The target was the energy transducer TonB from Gemmatimonas sp., possibly a single domain of it: MPDERPQMLNDDLPFRYPVAMYQRKVQGNVILRLFVDADGRVVPDSIRIAEPSGHAALDSAALAGASQLRFRPARLRGTPMAVVLRYPVHFRHPQGAPLPADSL

The starting binder was a nanobody, numbered sequentially along its chain: EVQLVESGGGLVQAGGSLRLSCVASGIISSDDALAWYRQPPGNERDWVATILPKGTLYADSVKGRFTVSRDNAKNTLYLQMNSLEPEDTATYYCWDYDLQIWGQGTLVTVSS

A model of the two together, with the target as the first chain:
Amino acid sequence: MPDERPQMLNDDLPFRYPVAMYQRKVQGNVILRLFVDADGRVVPDSIRIAEPSGHAALDSAALAGASQLRFRPARLRGTPMAVVLRYPVHFRHPQGAPLPADSL
Amino acid sequence: EVQLVESGGGLVQAGGSLRLSCVASGIISSDDALAWYRQPPGNERDWVATILPKGTLYADSVKGRFTVSRDNAKNTLYLQMNSLEPEDTATYYCWDYDLQIWGQGTLVTVSS
Repeated sequence: MPDERPQMLNDDLPFRYPVAMYQRKVQGNVILRLFVDADGRVVPDSIRIAEPSGHAALDSAALAGASQLRFRPARLRGTPMAVVLRYPVHFRHPQGAPLPADSL
Repeated sequence: EVQLVESGGGLVQAGGSLRLSCVASGIISSDDALAWYRQPPGNERDWVATILPKGTLYADSVKGRFTVSRDNAKNTLYLQMNSLEPEDTATYYCWDYDLQIWGQGTLVTVSS
């Protein structure tokens, strides 16, 4: 088991809000399942949706950007180690209503 | 509770071959990422190979010589090791990235 979690390194998140969804103020969360290797890279063929947003366009945008994520890798006693990671992608519109409250 | 049990280790001459097996005692999802690691005597565990639903990854030191595979019906992960070298001497462990569990290990000794 790793004892240090991966840490995302990107300055800007690589997820583009789809234009049609943005204009309609459609919001959502996509939870991705990623395999992050010992170099901190996402293996593209490993990318899956763990929890879809309910909107295919948001889900597709999350999948499209995921391979551009870069991490400081997980470690076990100082040695880099690959991990499976659940990564939330949030699509929030500045003028959109807050998402319904839940226990999260 | 799922347990992983490795087998197939032993003593082999350099240039020889072995096939390791890792059998799960319970249900493992076909989507799980699975791997082989090895621990040379007196050293840390080193990554060897990973199998994903859509591909395999190998450490540079074993590419072309080792092949990882799985049989989901038998809940078994395999490592075919060919052209073995003394540097391959280690205890070999299987690892499930999704369940975060190790096997107990199987010893491989490659003699000159």

The structures and binding effects described here, however plausible, were all computed, and none was measured.

In the first step, A33I in CDR1 was predicted to improve binding to the target. The binder's alanine had rested against F35, on a strand of the target, and the isoleucine kept that contact while also reaching the target's R33. A larger hydrophobic side chain probably covered this surface more fully. The binder's K54 also no longer lay near the like charge of the target's R48, which may have helped. The A33I design became the parent.

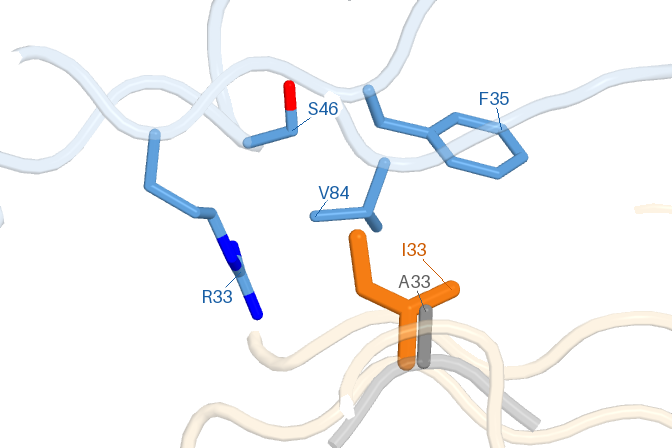
A33I, with the old side chain in gray, the new one in orange and target residues R33, F35, S46 and V84 in blue. Each close-up shows one of several predicted models, with close polar atoms joined by dashes; the text counts only contacts that most of the models share.

Introducing P53L into CDR2 increased the predicted affinity. Proline and leucine both only grazed the target's R48, so the contacts did not explain the gain. Replacing proline may have let the loop settle more comfortably, though that is conjecture. The leucine was carried forward alongside I33.

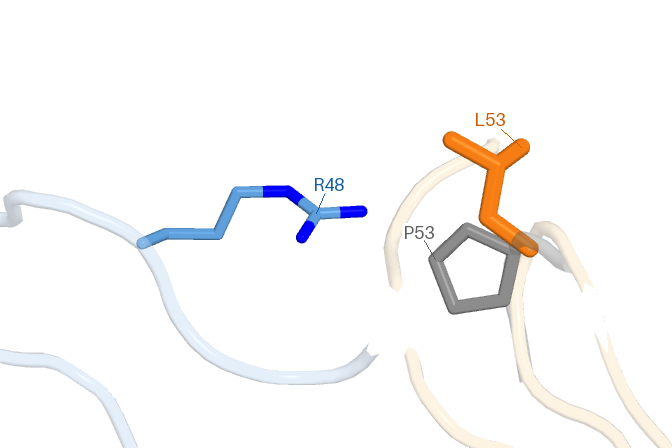
P53L, shown with the target's R48.

The takeaway for D98G, in CDR3, was that predicted binding deteriorated sharply. The aspartate had formed a salt bridge with the target's R33, and with glycine in its place the complex could not be modelled reliably. Glycine removes the charge and loosens the backbone, and either could have mattered. The parent kept D98.

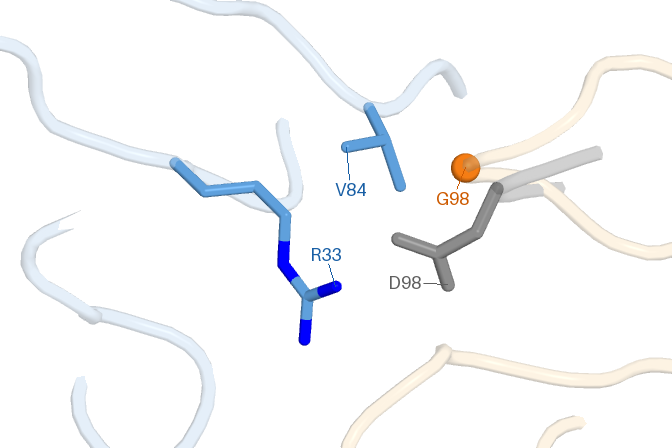
D98G, shown with the target's R33 and V84.

Modelling K54R in CDR2 suggested essentially unchanged binding. The lysine had lain against D45, in a helical part of the target. Arginine did the same and added a hydrogen bond involving the backbone, but that brought no evident benefit. One long, basic side chain seemed to serve about as well as the other, and the substitution was not kept.

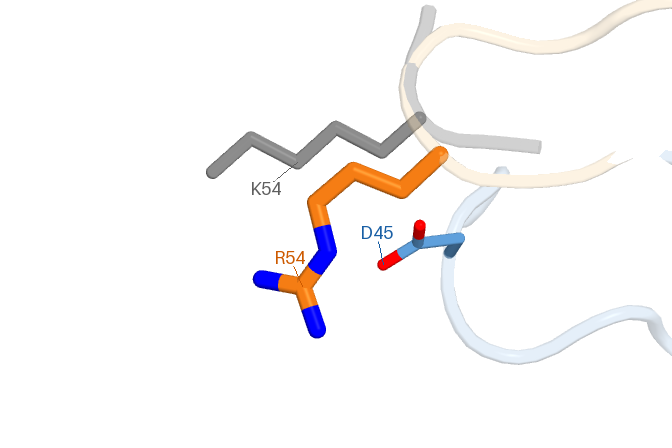
K54R, shown with the target's D45.

Introducing D32Q into CDR1 left the predicted affinity about where it was. Both aspartate and glutamine made only glancing contact with the target's R33. Although it sat near an arginine, this aspartate's charge apparently contributed little. The parent stayed as it was.

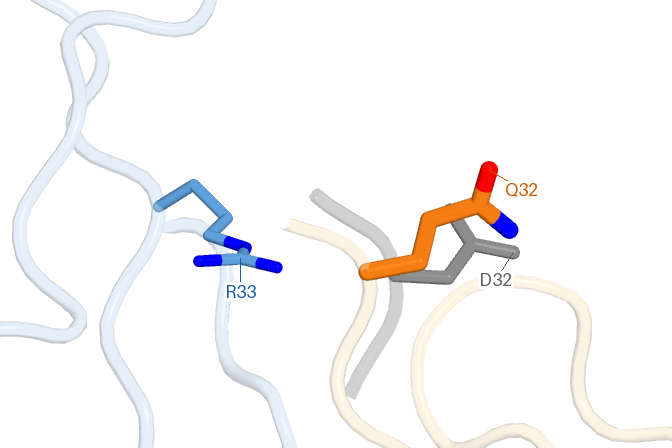
D32Q, shown with the target's R33.

For D31K, one residue along in CDR1, the prediction was much weaker binding. The binder's D31 had formed salt bridges with the target's R33 and R48, lain against R48 and made a backbone hydrogen bond to R33. The lysine variant had no dependable docking arrangement. Putting a positive charge beside these arginines probably turned attraction into repulsion, and D31 was retained.

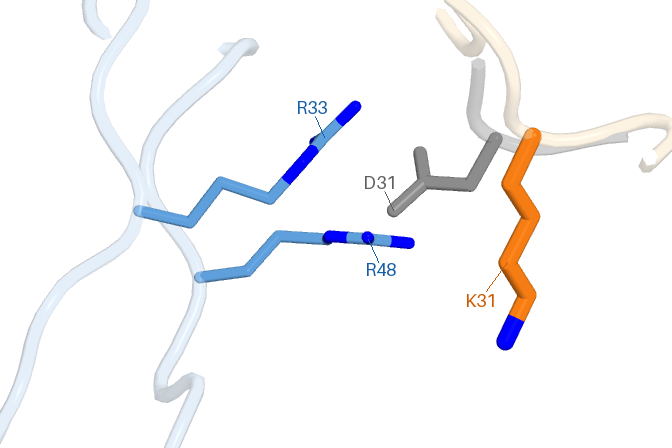
D31K, shown with the target's R33 and R48.

The next step combined D31W with Y97F in CDR3, and the calculation suggested far poorer binding. Tryptophan replaced the carboxylate facing the target's arginines with a bulky, neutral ring. Phenylalanine removed the hydroxyl from a tyrosine that had nestled against the target's F35, A82 and V84. No trustworthy complex emerged, and the effects of the two substitutions could not be separated. Neither was kept.

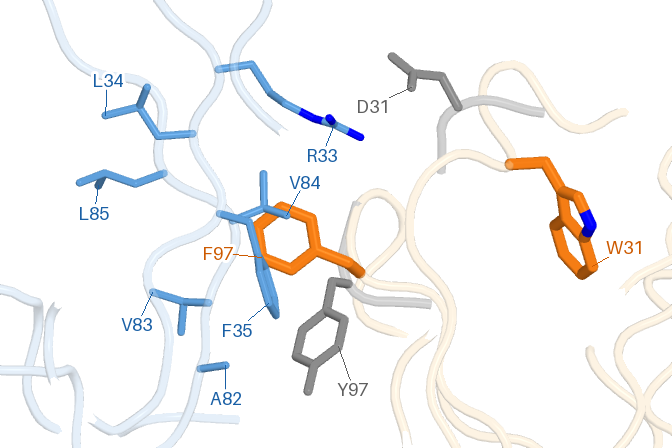
D31W and Y97F laid onto the parent's pose, with target residues including R33, F35, A82 and V84.

Introducing D31N alone greatly decreased the predicted affinity. Asparagine is close to aspartate in size and can still form hydrogen bonds, but it cannot make salt bridges with the target's R33 and R48. Even this modest change left the binder's placement uncertain, which suggested that the negative charge itself mattered at position 31. The parent was unchanged.

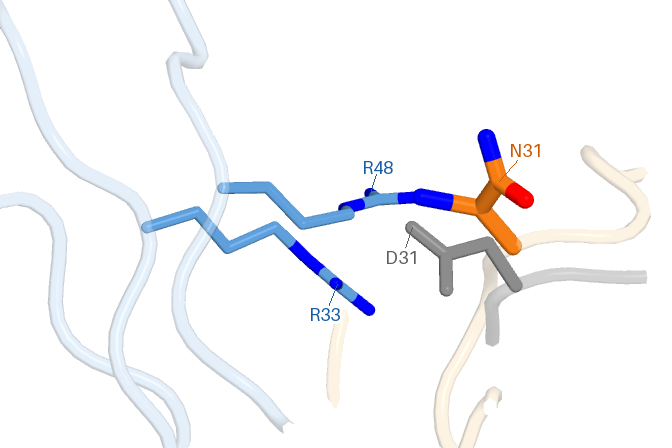
D31N, shown with the target's R33 and R48.

When D31N was paired with D98E, computed binding again deteriorated severely. Glutamate preserved the charge that D98 had offered the target's R33, on a longer side chain, yet the model found no convincing fit. Since D31N had done as much on its own, this step said little about glutamate at 98 except that it did not rescue the design. Both substitutions were dropped.

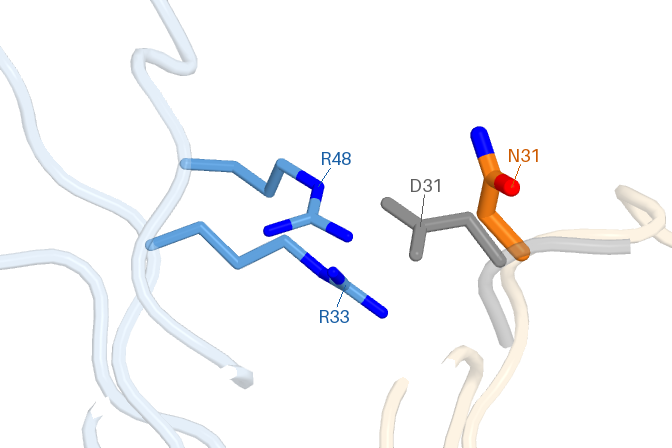
D31N from the D31N and D98E variant, shown with the target's R33 and R48.

Modelling L52N in CDR2 suggested much poorer binding. The leucine had sat against the target's V43, in a loop, and S46, in a short helical stretch. With asparagine there, the binder could not be positioned with confidence. A smaller, polar side chain was probably a poor replacement for leucine's hydrophobic surface, whether against the target or in supporting the binder's own loop. L52 stayed.

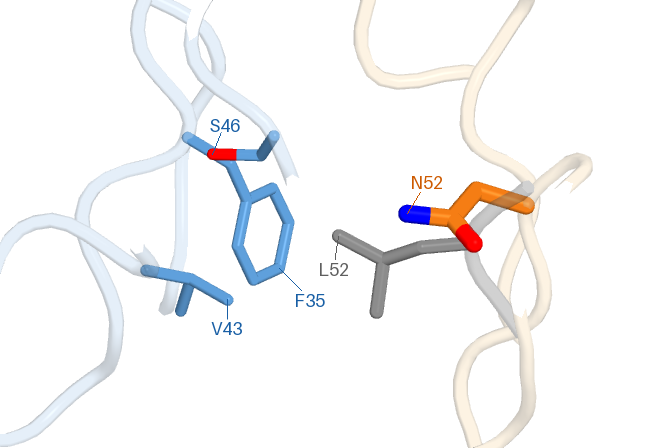
L52N, shown with the target's F35, V43 and S46.

Introducing I33P and L53E together decreased the predicted affinity. The proline touched the target's F35 and V84 but gave up the isoleucine's contact with R33. The glutamate formed a salt bridge with the target's R48, while the binder's D31 lost its own bridge to that arginine.

The surroundings shifted as well. The binder's L52 left the target's V43 and joined L57 against F35, and the binder's W95 met the target's M1. The new salt bridge may simply have displaced an existing one, although neither substitution could be singled out as the cause. The parent kept I33 and L53.

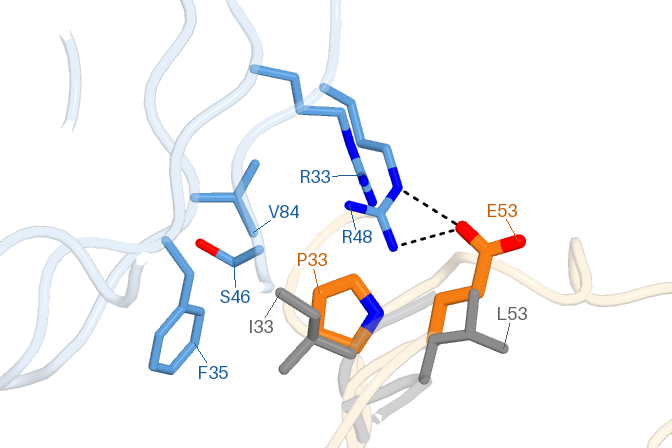
I33P and L53E, shown with the target's R33, F35, S46, R48 and V84.

The takeaway for L57W, in CDR2, was a large drop in predicted binding. Leucine had only brushed the target's F35, whereas tryptophan pressed against both F35 and V43. The binder's I33 and Y97 both lost F35, with I33 meeting V84 instead, and L52 lost V43. Further away, the binder's D46 gained a salt bridge with the target's R77, and its W47 reached the target's M81. The large ring seemed to have pushed better-placed side chains off F35, at a cost the new contacts did not repay. It was not adopted.

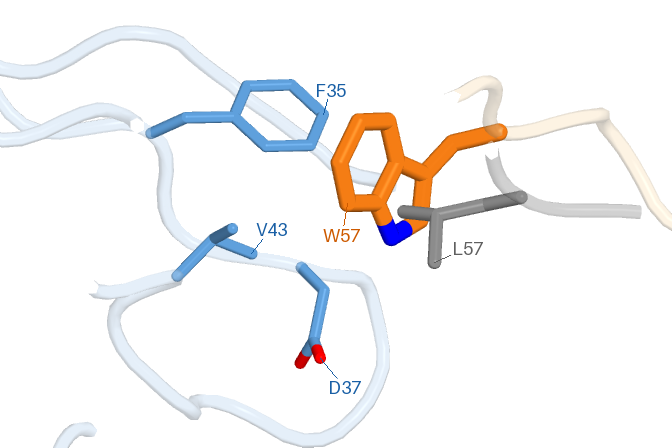
L57W, shown with the target's F35, D37 and V43.

Modelling D31E with Y97L suggested far weaker binding. Glutamate kept the charge facing the target's R33 and R48 but lengthened its reach, while leucine replaced the aromatic ring that had lain across F35, A82 and V84. The pair yielded no reliable complex. A misplaced carboxylate, the missing ring or both could have been responsible, and the parent stood.

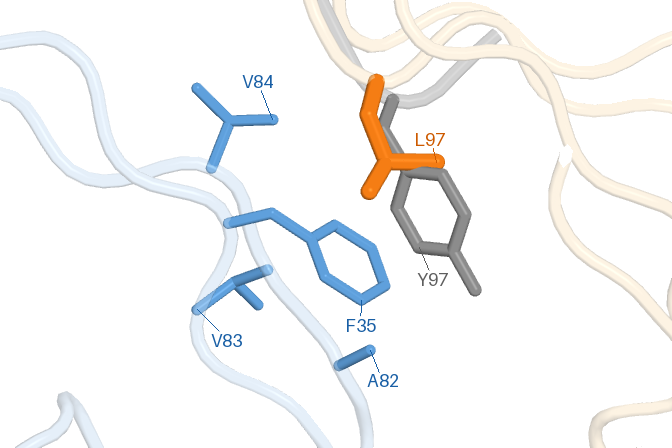
Y97L from the D31E and Y97L variant, shown with the target's F35, A82, V83 and V84.

Introducing L52R steeply decreased the predicted affinity. A long, charged side chain replaced the leucine beside the target's V43 and S46, and the binding mode became uncertain, even though the target's acidic D45 lay nearby. Taken with L52N, this suggested that the position wanted a hydrophobic residue of about leucine's size. The substitution was discarded.

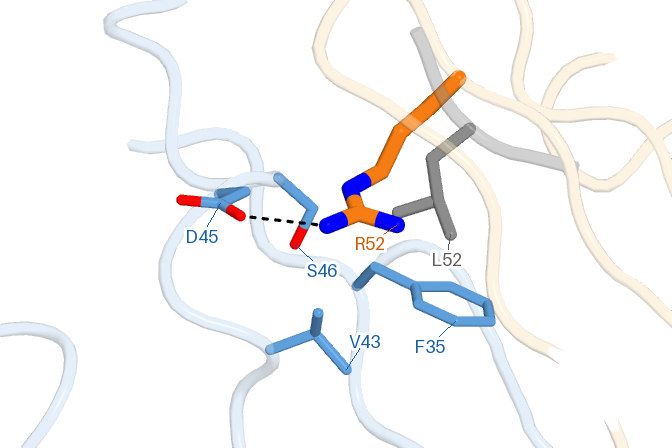
L52R, shown with the target's F35, V43, D45 and S46.

For D32S with Y97E, predicted binding deteriorated markedly. Position 32 had been only in light contact with the target's R33, but Y97 had covered the nonpolar patch of F35, A82 and V84. The variant could not be docked convincingly. A carboxylate on that patch seemed the likelier problem, given that position 32 had tolerated glutamine, but the serine was never tested alone. Neither was carried forward.

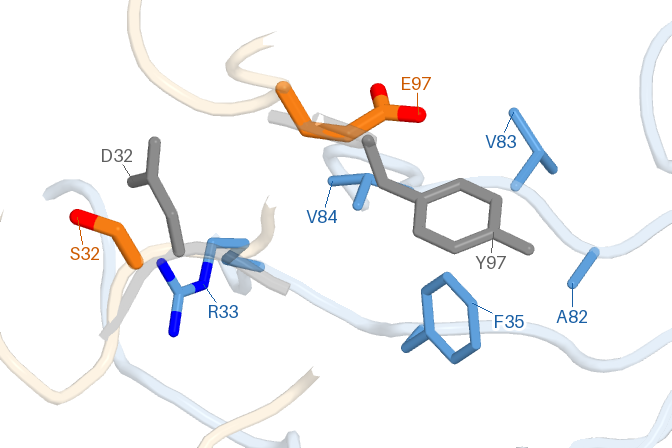
D32S and Y97E, shown with the target's R33, F35, A82, V83 and V84.

Modelling D98N suggested much poorer binding. The amide preserved roughly the shape of the aspartate but could not form its salt bridge with the target's R33, and no well-defined complex was obtained. Because asparagine fared as glycine had, loss of the charge was the simplest explanation for both. D98 remained in the parent.

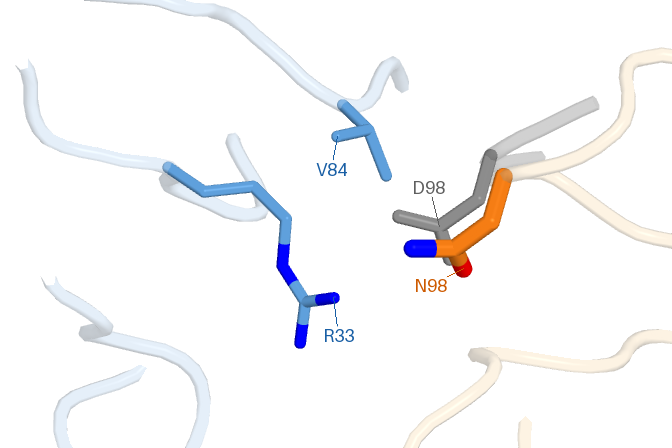
D98N, shown with the target's R33 and V84.

Introducing K54G increased the predicted affinity. The lysine's contact with the target's D45 dwindled to a faint one with glycine, and the binder's L52 lost its contact with V43. Lost contacts did not account for the gain. Glycine may have suited the turn of CDR2 better than either lysine or arginine, or spared it a long, basic side chain in the neighbourhood of the target's R48. This design became the new parent.

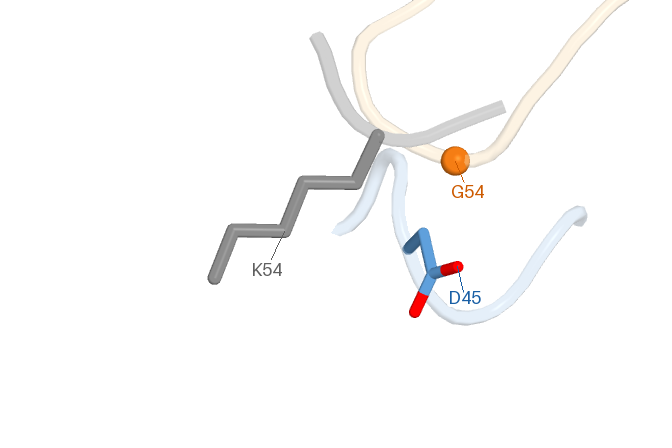
K54G, shown with the target's D45.

On that parent, the takeaway for D31E with Y97P was a severe loss of predicted binding. D31 now made its salt bridge with the target's R48 and lay against it, while still making the backbone hydrogen bond to R33. Y97 still covered F35, A82 and V84. The variant gave no credible pose. Proline would remove the ring and constrain CDR3, but glutamate at 31 was again changed together with position 97, so the cause stayed unresolved. Both were set aside.

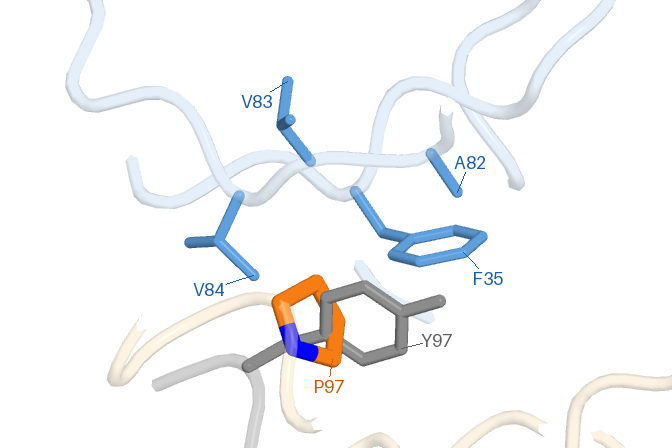
Y97P from the D31E and Y97P variant, shown with the target's F35, A82, V83 and V84.

Modelling D32N in CDR1 together with Q100E in CDR3 suggested better binding. Asparagine skimmed the target's R33 just as aspartate had. Glutamine at 100 had touched the target's M1, whereas the glutamate made no persistent contact with the target. In effect, a negative charge moved from one loop to the other, but the contacts offered no clear reason for the improvement, and neither substitution could be credited alone. Both were kept.

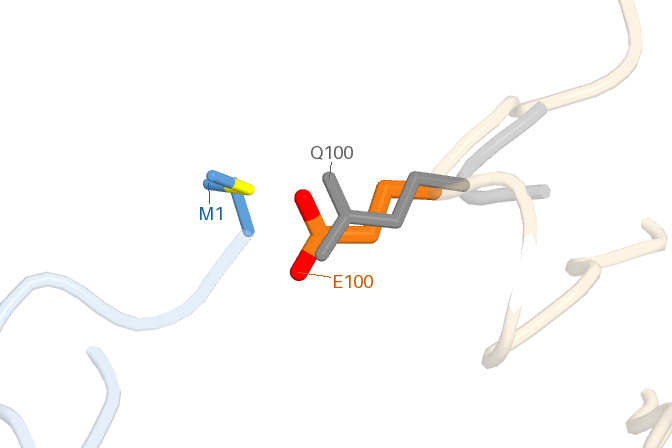
Q100E from the D32N and Q100E variant, shown with the target's M1.

That design was the best overall. It carried D32N, A33I, P53L, K54G and Q100E, and was predicted to bind far better than the starting nanobody, with moderate confidence in its modelled interface.

Its sequence was: EVQLVESGGGLVQAGGSLRLSCVASGIISSDNILAWYRQPPGNERDWVATILLGGTLYADSVKGRFTVSRDNAKNTLYLQMNSLEPEDTATYYCWDYDLEIWGQGTLVTVSS

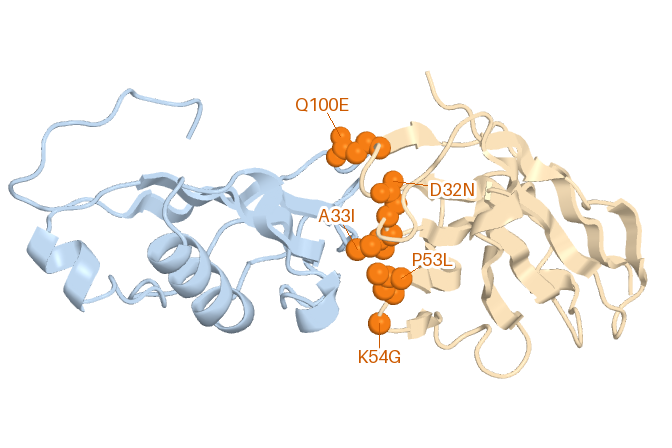
The whole final complex, with the target in pale blue, the binder in pale orange and the side chains that differ from the start as orange spheres.

Taken together, the predictions favored a binder that met the target's arginines with well-placed acids and covered the neighbouring nonpolar strand surface. In the final model, the binder's D31 paired with the target's R48 and made a backbone hydrogen bond to R33, while D98 paired with R33 and lay against V84. Aspartate was favored at both positions, since even asparagine was very costly. Glutamate was only tried alongside other substitutions.

On the nonpolar surface, the binder's I33, T50 and Y97 gathered around the target's F35, with Y97 extending over A82 and V84. Isoleucine was preferred to alanine at 33. Tyrosine remained the safest choice at 97, although it was never replaced on its own. The binder's W95 against the target's M1, and framework residues Y37 against M81 and E44 in a salt bridge with R77, completed the interface, but their importance went untested.

In CDR2, the predictions favored leucine at 52, even though it was not among the final model's main contacts, along with leucine at 53 and glycine at 54. They argued against neutralizing or reversing the charges facing R33 and R48, against polar or charged residues at 52, and against bulk at 57 that crowded F35. Extra contacts did not help in themselves when they displaced those the interface already had.